# Varying an antibody Fv against a head decoration protein

The target was a head decoration protein from Bacillota, possibly a single domain of it.

Target sequence: MANYFESMGACVPDNLIAGNTIPTLTASATIAAAQGKLVRGTVLAAGADGKLKQLSAESAGASETAYGILCDNVDATSEAVAEVYVSGQFNKNALLTKADYKLSVADIQALRNGGIYIENAMGEKED

The site combined small, alanine- and glycine-rich loops with neighbouring strands and helices. The binder was an antibody Fv.

Starting design: VH: EVQLVQSGAEVKKPGESLKISCKGSGYDFLVYLIGWVRQMPGKGLEWMGIINPDKSVTRYSPSFQGQVTISADKSITTAYLQWSSLKASDTAMYYCARRTYKDIFDYWGQGTLVTVSS VL: DIVMTQTPLSSPVTLGQPASISCRSSQSLVDFKGNNFLSWLQQRPGQPPRLLIYDASNRFSGVPDRFSGSGAGTDFTLKISRVEAEDVGVYYCMQTLELPYTFGGGTKVEIK

Modelled complex:
């Protein structure tokens, strides 16, 4: 059994990127403080000031819109700068949210309108 | 055609419970949020709260937190606003409205008049 | 909370003449992408609110072109180029930048 959790900052194989038909683009962004250690594949919501937070149930219905997907692990205990995917094709089962929040249909639409396409893995059931 | 159809007018006494409804049709109910707005007689509009019907996640205006319950049943594309114990000051027109992912309230229900009198 | 201030409270207008309604927010309604989270609503007598303008200046589907919105940041204007009898009602600005969403106090447009 691989001990993935002990290697949070290490390069490991993953299945986050689902394809390359859509350009995979990144942007630099500010991650808000008090987010803790965040892992590659974390879905991030943007507030009005452009600072990003983990997408959560509390993000739904707020002025915090699903924005992008974290490229690499980052420690956001304090405010931090990180690279964020803002376009591309991503596997739904590789995405992470605060407290295992499942993306709503509205969240998926917001990501798609920004250029991020969430795809189901083979054999995965819809939520 | 997008429609939000609300339940009919209600006449109630103080202390009674009430649940009014807002049924969405002509669109994918799960893509949009539903907000509730109060308009007291002769007054302006007040936002009460909003629900994401896909996940049943709600947010309330501080003025209405604990005063009402917002809920939804996605299987029948319906959102609800309910009181456990009505007050005379709850006499108002109540509207539901659909919110887009860009925070635009584009379609509004016809309204439900609630009259609470002893 | 973002306070929305509308002026005037009442706008009596002769048929065919223009009307102009002002809305000011207590803080900027622009996000980091440059979107303005300001909508204009119309409420005709005895009817529900209806969306006229979103993102400060975009007319919603089915809204006549005599309605136009302008402004950005904290100062916004709704104009009706030639008021018709069906334009009688109360007009509200609404901010949706952050919760709680808030409305202006309303401007009553009426024919004199």

All structures and outcomes here were computed, and none was measured in an assay. Numbering is sequential along each chain. Antibody residues are marked heavy or light, and unmarked residues belong to the target. Each mutant was made from, and compared with, the best design so far.

## Heavy V31Y

Heavy V31, in CDR-H1, rested against target V105. With tyrosine there, predicted affinity decreased, and valine was kept. The mutant could not be placed reliably, so crowding by the larger ring is only a possible explanation.

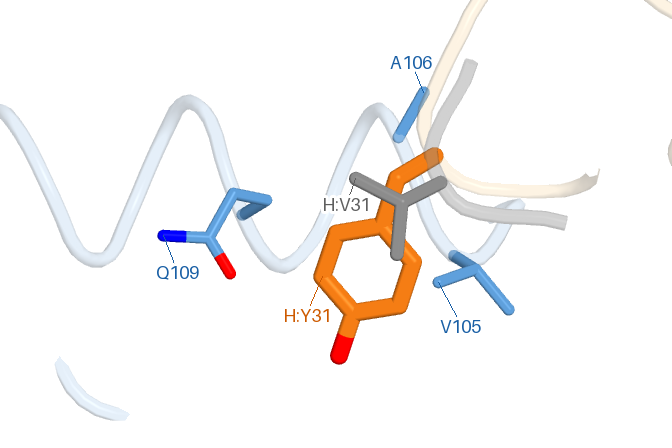
Heavy V31Y near target V105, A106 and Q109, with the old side chain gray, the new one orange and target residues blue. Throughout, dashed lines are the polar contacts of just the one model drawn; the text counts only contacts that most of the models share.

## Heavy L33Y

Heavy L33, also in CDR-H1, only grazed target A106. Tyrosine came out ahead in the prediction and was carried forward. It lay against A60 and hydrogen-bonded to the S59 backbone. Elsewhere, heavy R59 gained a salt bridge with E64, and heavy D103 engaged G61 and the A62 backbone. A ring tipped with a hydroxyl probably suited this stretch, where small side chains left the backbone accessible.

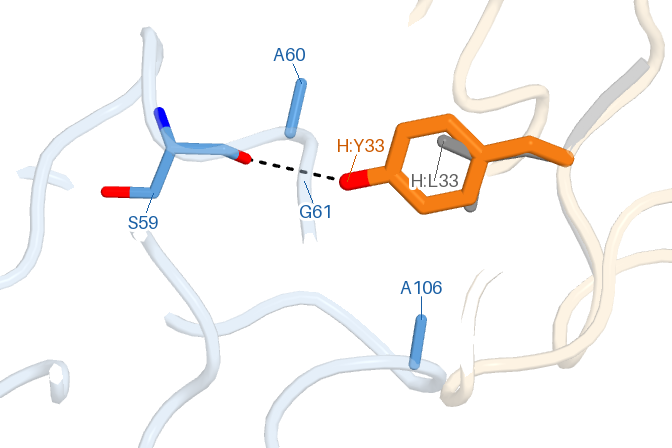
Heavy L33Y with target S59, A60, G61 and A106.

## Light F32S

Light F32, in CDR-L1, covered target A46, A48, D49, G50 and Y67, and shared a backbone-to-backbone hydrogen bond with A48. Serine sharply decreased predicted affinity and was discarded. No dependable binding geometry emerged. Serine has the same backbone groups, so the missing aromatic surface was the likelier cause.

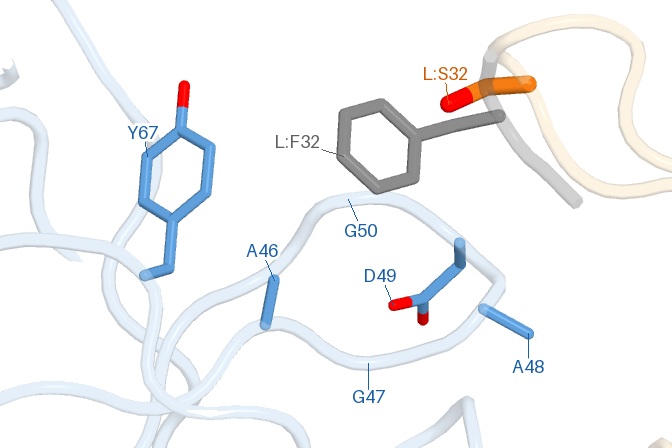
Light F32S overlaid on the earlier design's pose, with target A46 to G50 and Y67.

## Light K33I

Neighbouring light K33 leaned on target Y67. Isoleucine was predicted to be very harmful, so lysine stayed. The mutant's contacts were uncertain, but a short, branched chain may have been unable to lie along the ring as flexible lysine could.

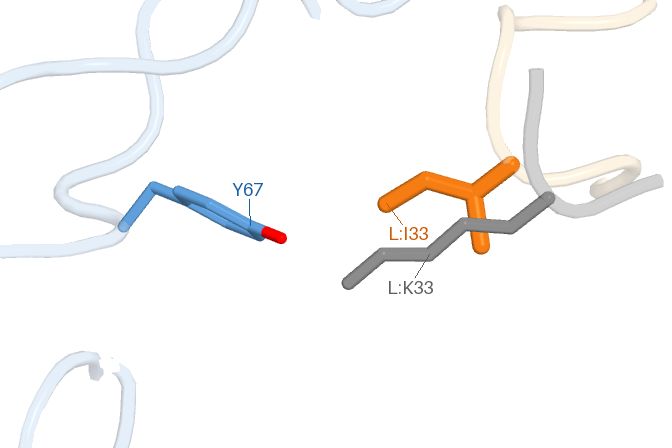
Light K33I overlaid on the earlier design's pose, with target Y67.

## Heavy K55R

Heavy K55, in CDR-H2, touched target S104. The modelled interface improved with arginine, which was retained. It contacted K102 and S104 and hydrogen-bonded to the K102 and L103 backbones, while the light L97 backbone regained a bond to S63. Arginine's broad array of donors probably reached backbone carbonyls more readily than lysine's amine.

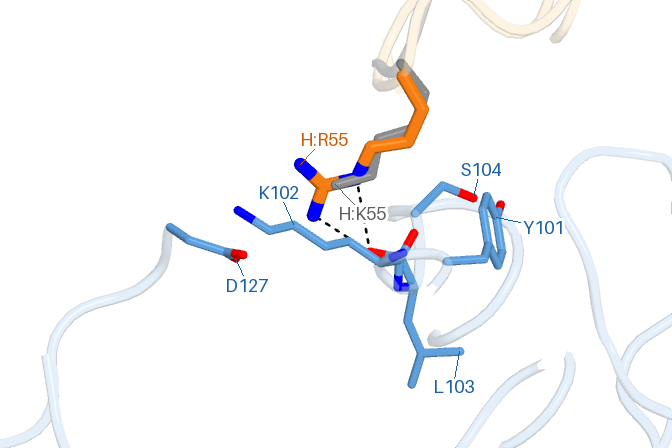
Heavy K55R with target Y101 to S104 and D127.

## Heavy R99S, light D31I and light L97Q

Heavy R99, in CDR-H3, skimmed target A60 and G61. Light D31 (CDR-L1) and light L97 (CDR-L3) both met A48, and the leucine's backbone bonded to S63. The triple mutant came out far behind in the prediction and was dropped. It had no reliable placement. Disturbed packing around A48 is plausible, but no single mutation can be blamed.

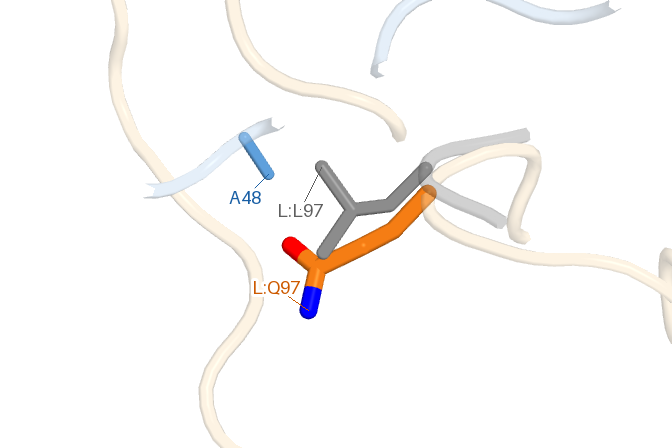
Light L97Q overlaid on the earlier design's pose, with target A48.

## Heavy N52D, heavy Y101L and heavy D103P

Heavy N52, in CDR-H2, hydrogen-bonded to target S104. In CDR-H3, heavy Y101 touched and bonded to N113, and heavy D103 lay against A62. Together the mutations increased predicted affinity, and all three were carried forward.

Heavy D52 kept the S104 bond, although near the like charge of D107. Heavy L101 settled against A106, Q109 and A110, heavy P103 brushed S63, and heavy R55 lost its K102 backbone bond. Leucine may have fitted the helix better, or proline may have stiffened the loop, but their contributions were not separated.

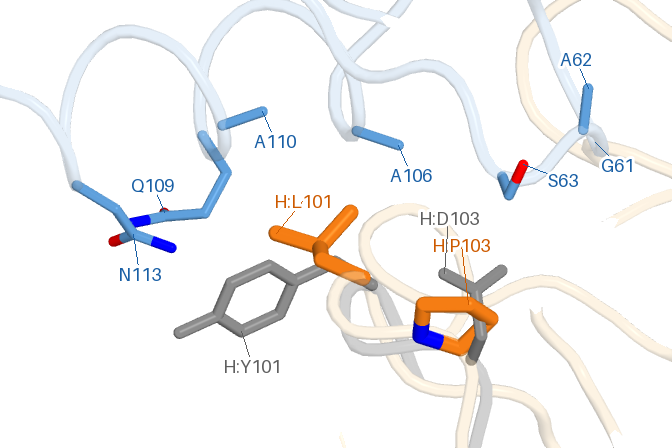
Heavy Y101L and heavy D103P with target G61 to S63, A106, Q109, A110 and N113.

## Heavy L30T

Heavy L30, in CDR-H1, made hydrophobic contact with target V105. The modelled interface deteriorated with threonine, so leucine remained. Threonine still touched V105, and heavy V31 joined it. The contacts alone did not explain the loss, though a smaller, more polar side chain may have covered valine less well.

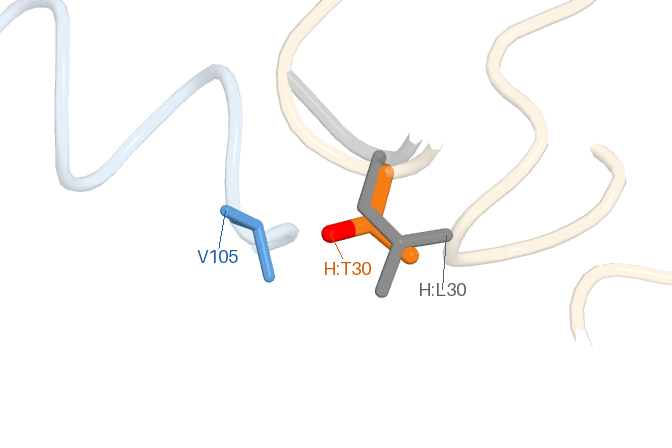
Heavy L30T with target V105.

## Heavy P103F

Heavy P103 had only glancing contact with target S63. Phenylalanine was predicted to be harmless but about equal, and proline stayed. The ring met A62 and S63, heavy R55 recovered its K102 backbone bond, and heavy R59 reached A60. Added contacts thus did not guarantee a better prediction.

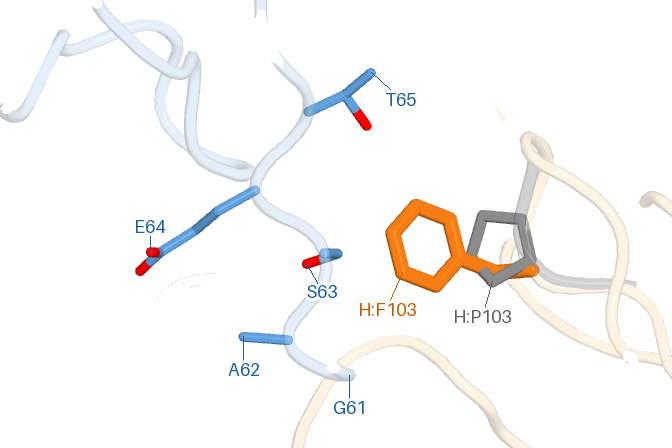
Heavy P103F with target G61 to T65.

## Light F32L, light L97V and light Y101H

Light F32 covered target A46 and A48 to G50, and light L97 contacted A48 and S63. Light Y101, in CDR-L3, hydrogen-bonded to the G61 backbone. Predicted affinity decreased steeply, and none of the mutations was kept. The complex could not be modelled with confidence. All three side chains became smaller and perhaps fell short of their partners, but their separate effects are unknown.

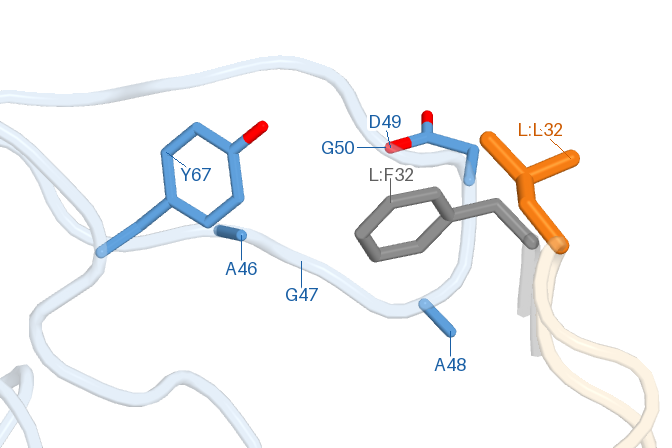
Light F32L overlaid on the earlier design's pose, with target A46 to G50 and Y67.

## Heavy R59S

Heavy R59, in CDR-H2, lay against target E58 and bonded to its backbone. Serine was predicted to be harmful and was not adopted. It made no lasting target contact, probably being too short. Heavy R55 regained its K102 backbone bond and no longer sat near positively charged K92, but this apparently did not compensate.

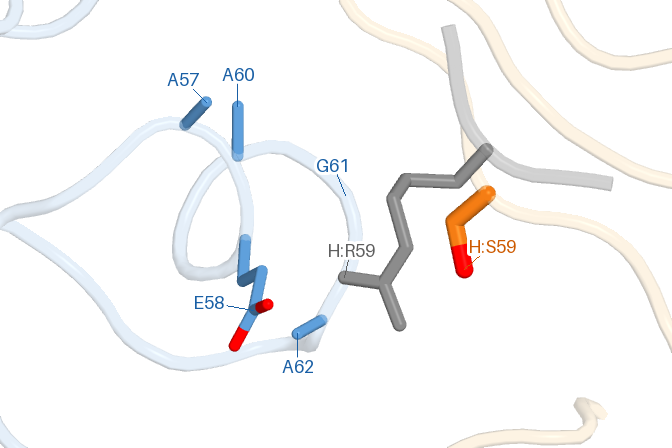
Heavy R59S with target A57, E58 and A60 to A62.

## Heavy L30G

Heavy L30, still resting on target V105, was changed to glycine. This mutant came out behind in the prediction, leaving leucine in place. Glycine scarcely reached V105, although heavy V31 moved into contact. Heavy R55 gained the K102 backbone bond, heavy D52 no longer lay close to D107, and heavy R59 lost its packing against E58. Amid these mixed shifts, poorer hydrophobic cover of V105 would explain both glycine and threonine.

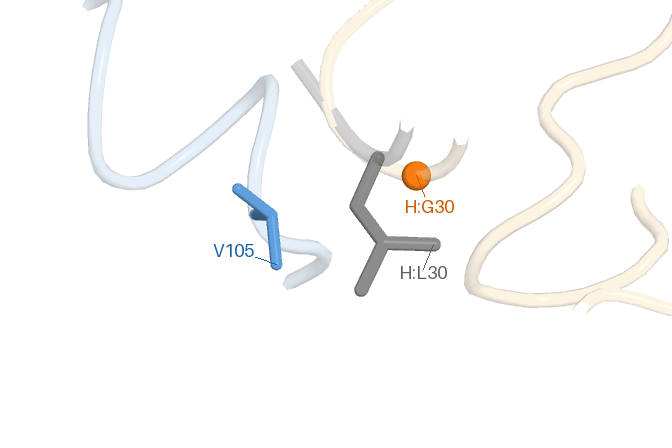
Heavy L30G with target V105.

## Heavy L30V, heavy V57W and light F32I

Heavy L30 touched target V105, heavy V57 in CDR-H2 sat against A57 and A60, and light F32 covered the loop around A48. The modelled interface deteriorated greatly, and the mutant was set aside without a trustworthy structure. Tryptophan may have crowded the alanines, or the smaller replacements may have lost packing. Every mutant lacking light F32 fared much worse, though only serine tested that position alone.

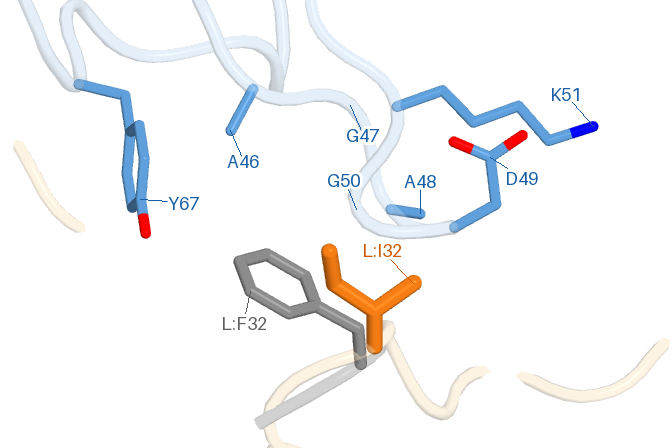
Light F32I overlaid on the earlier design's pose, with target A46 to K51 and Y67.

## Heavy D52I

Heavy D52 hydrogen-bonded to target S104 while sitting near negatively charged D107. Isoleucine decreased predicted affinity, so aspartate was kept. The new side chain touched A60 but lost the S104 bond. That bond, which asparagine had also made, seemed to matter more than relief from charge repulsion.

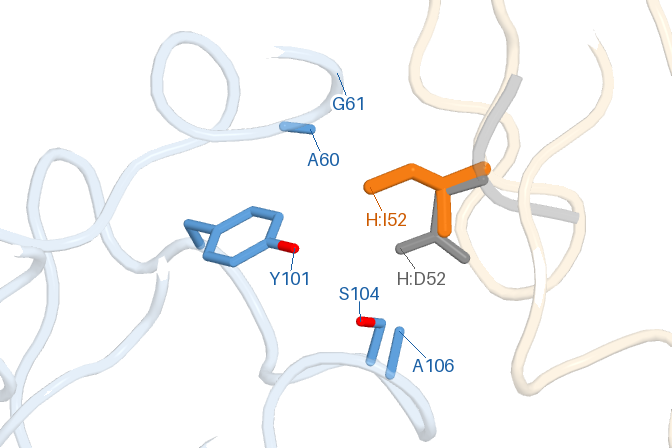
Heavy D52I with target A60, G61, Y101, S104 and A106.

## Heavy D54E

Heavy D54, in CDR-H2, nestled against target S104 and V105 and bonded to the V105 backbone. Glutamate was predicted to be very harmful and was rejected. Its contacts could not be established. Because the charge was unchanged, the extra methylene probably spoiled a closely fitted hydrogen bond at the start of the helix.

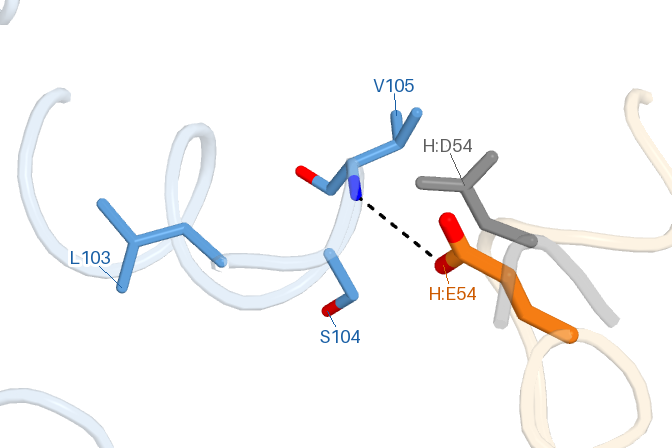
Heavy D54E with target L103, S104 and V105.

## What this target wants from a binder

The best design overall carried the heavy-chain mutations L33Y, N52D, K55R, Y101L and D103P, with the light chain unchanged. It came out far ahead of the start in the prediction, with a confidently modelled interface.

Final design: VH: EVQLVQSGAEVKKPGESLKISCKGSGYDFLVYYIGWVRQMPGKGLEWMGIIDPDRSVTRYSPSFQGQVTISADKSITTAYLQWSSLKASDTAMYYCARRTLKPIFDYWGQGTLVTVSS VL: DIVMTQTPLSSPVTLGQPASISCRSSQSLVDFKGNNFLSWLQQRPGQPPRLLIYDASNRFSGVPDRFSGSGAGTDFTLKISRVEAEDVGVYYCMQTLELPYTFGGGTKVEIK

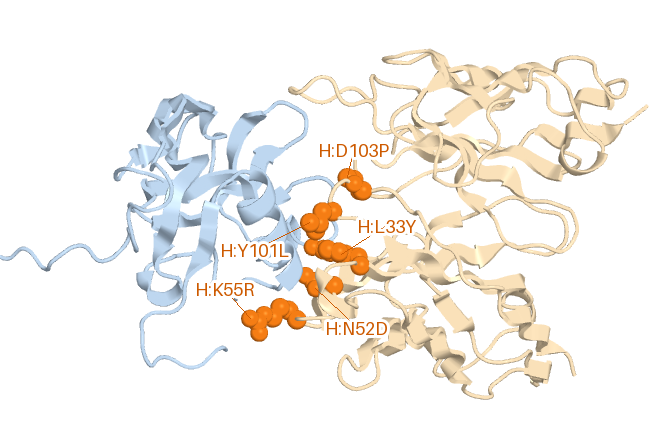
The whole final complex, with the target pale blue, the binder pale orange and side chains that differ from the start as orange spheres.

Around target K102 to V105, the predictions favored leucine at heavy 30, a hydrogen-bonding side chain at heavy 52, short aspartate at heavy 54 and arginine at heavy 55. Along target E58 to A62, they favored long side chains able to reach the backbone, namely heavy Y33 and heavy R59. Heavy R99 and light Y101 also bonded to backbone there, but were never changed alone. Likewise, heavy L101 on the target helix was favored only as part of a group. Near target A48 and Y67, the preference was for aromatic light F32 and flexible light K33.

Heavy 103 tolerated either proline or phenylalanine. The predictions argued against tyrosine at heavy 31, shortening heavy 30 or heavy 59, making heavy 52 hydrophobic, lengthening heavy 54, isoleucine at light 33 and removing the ring at light 32.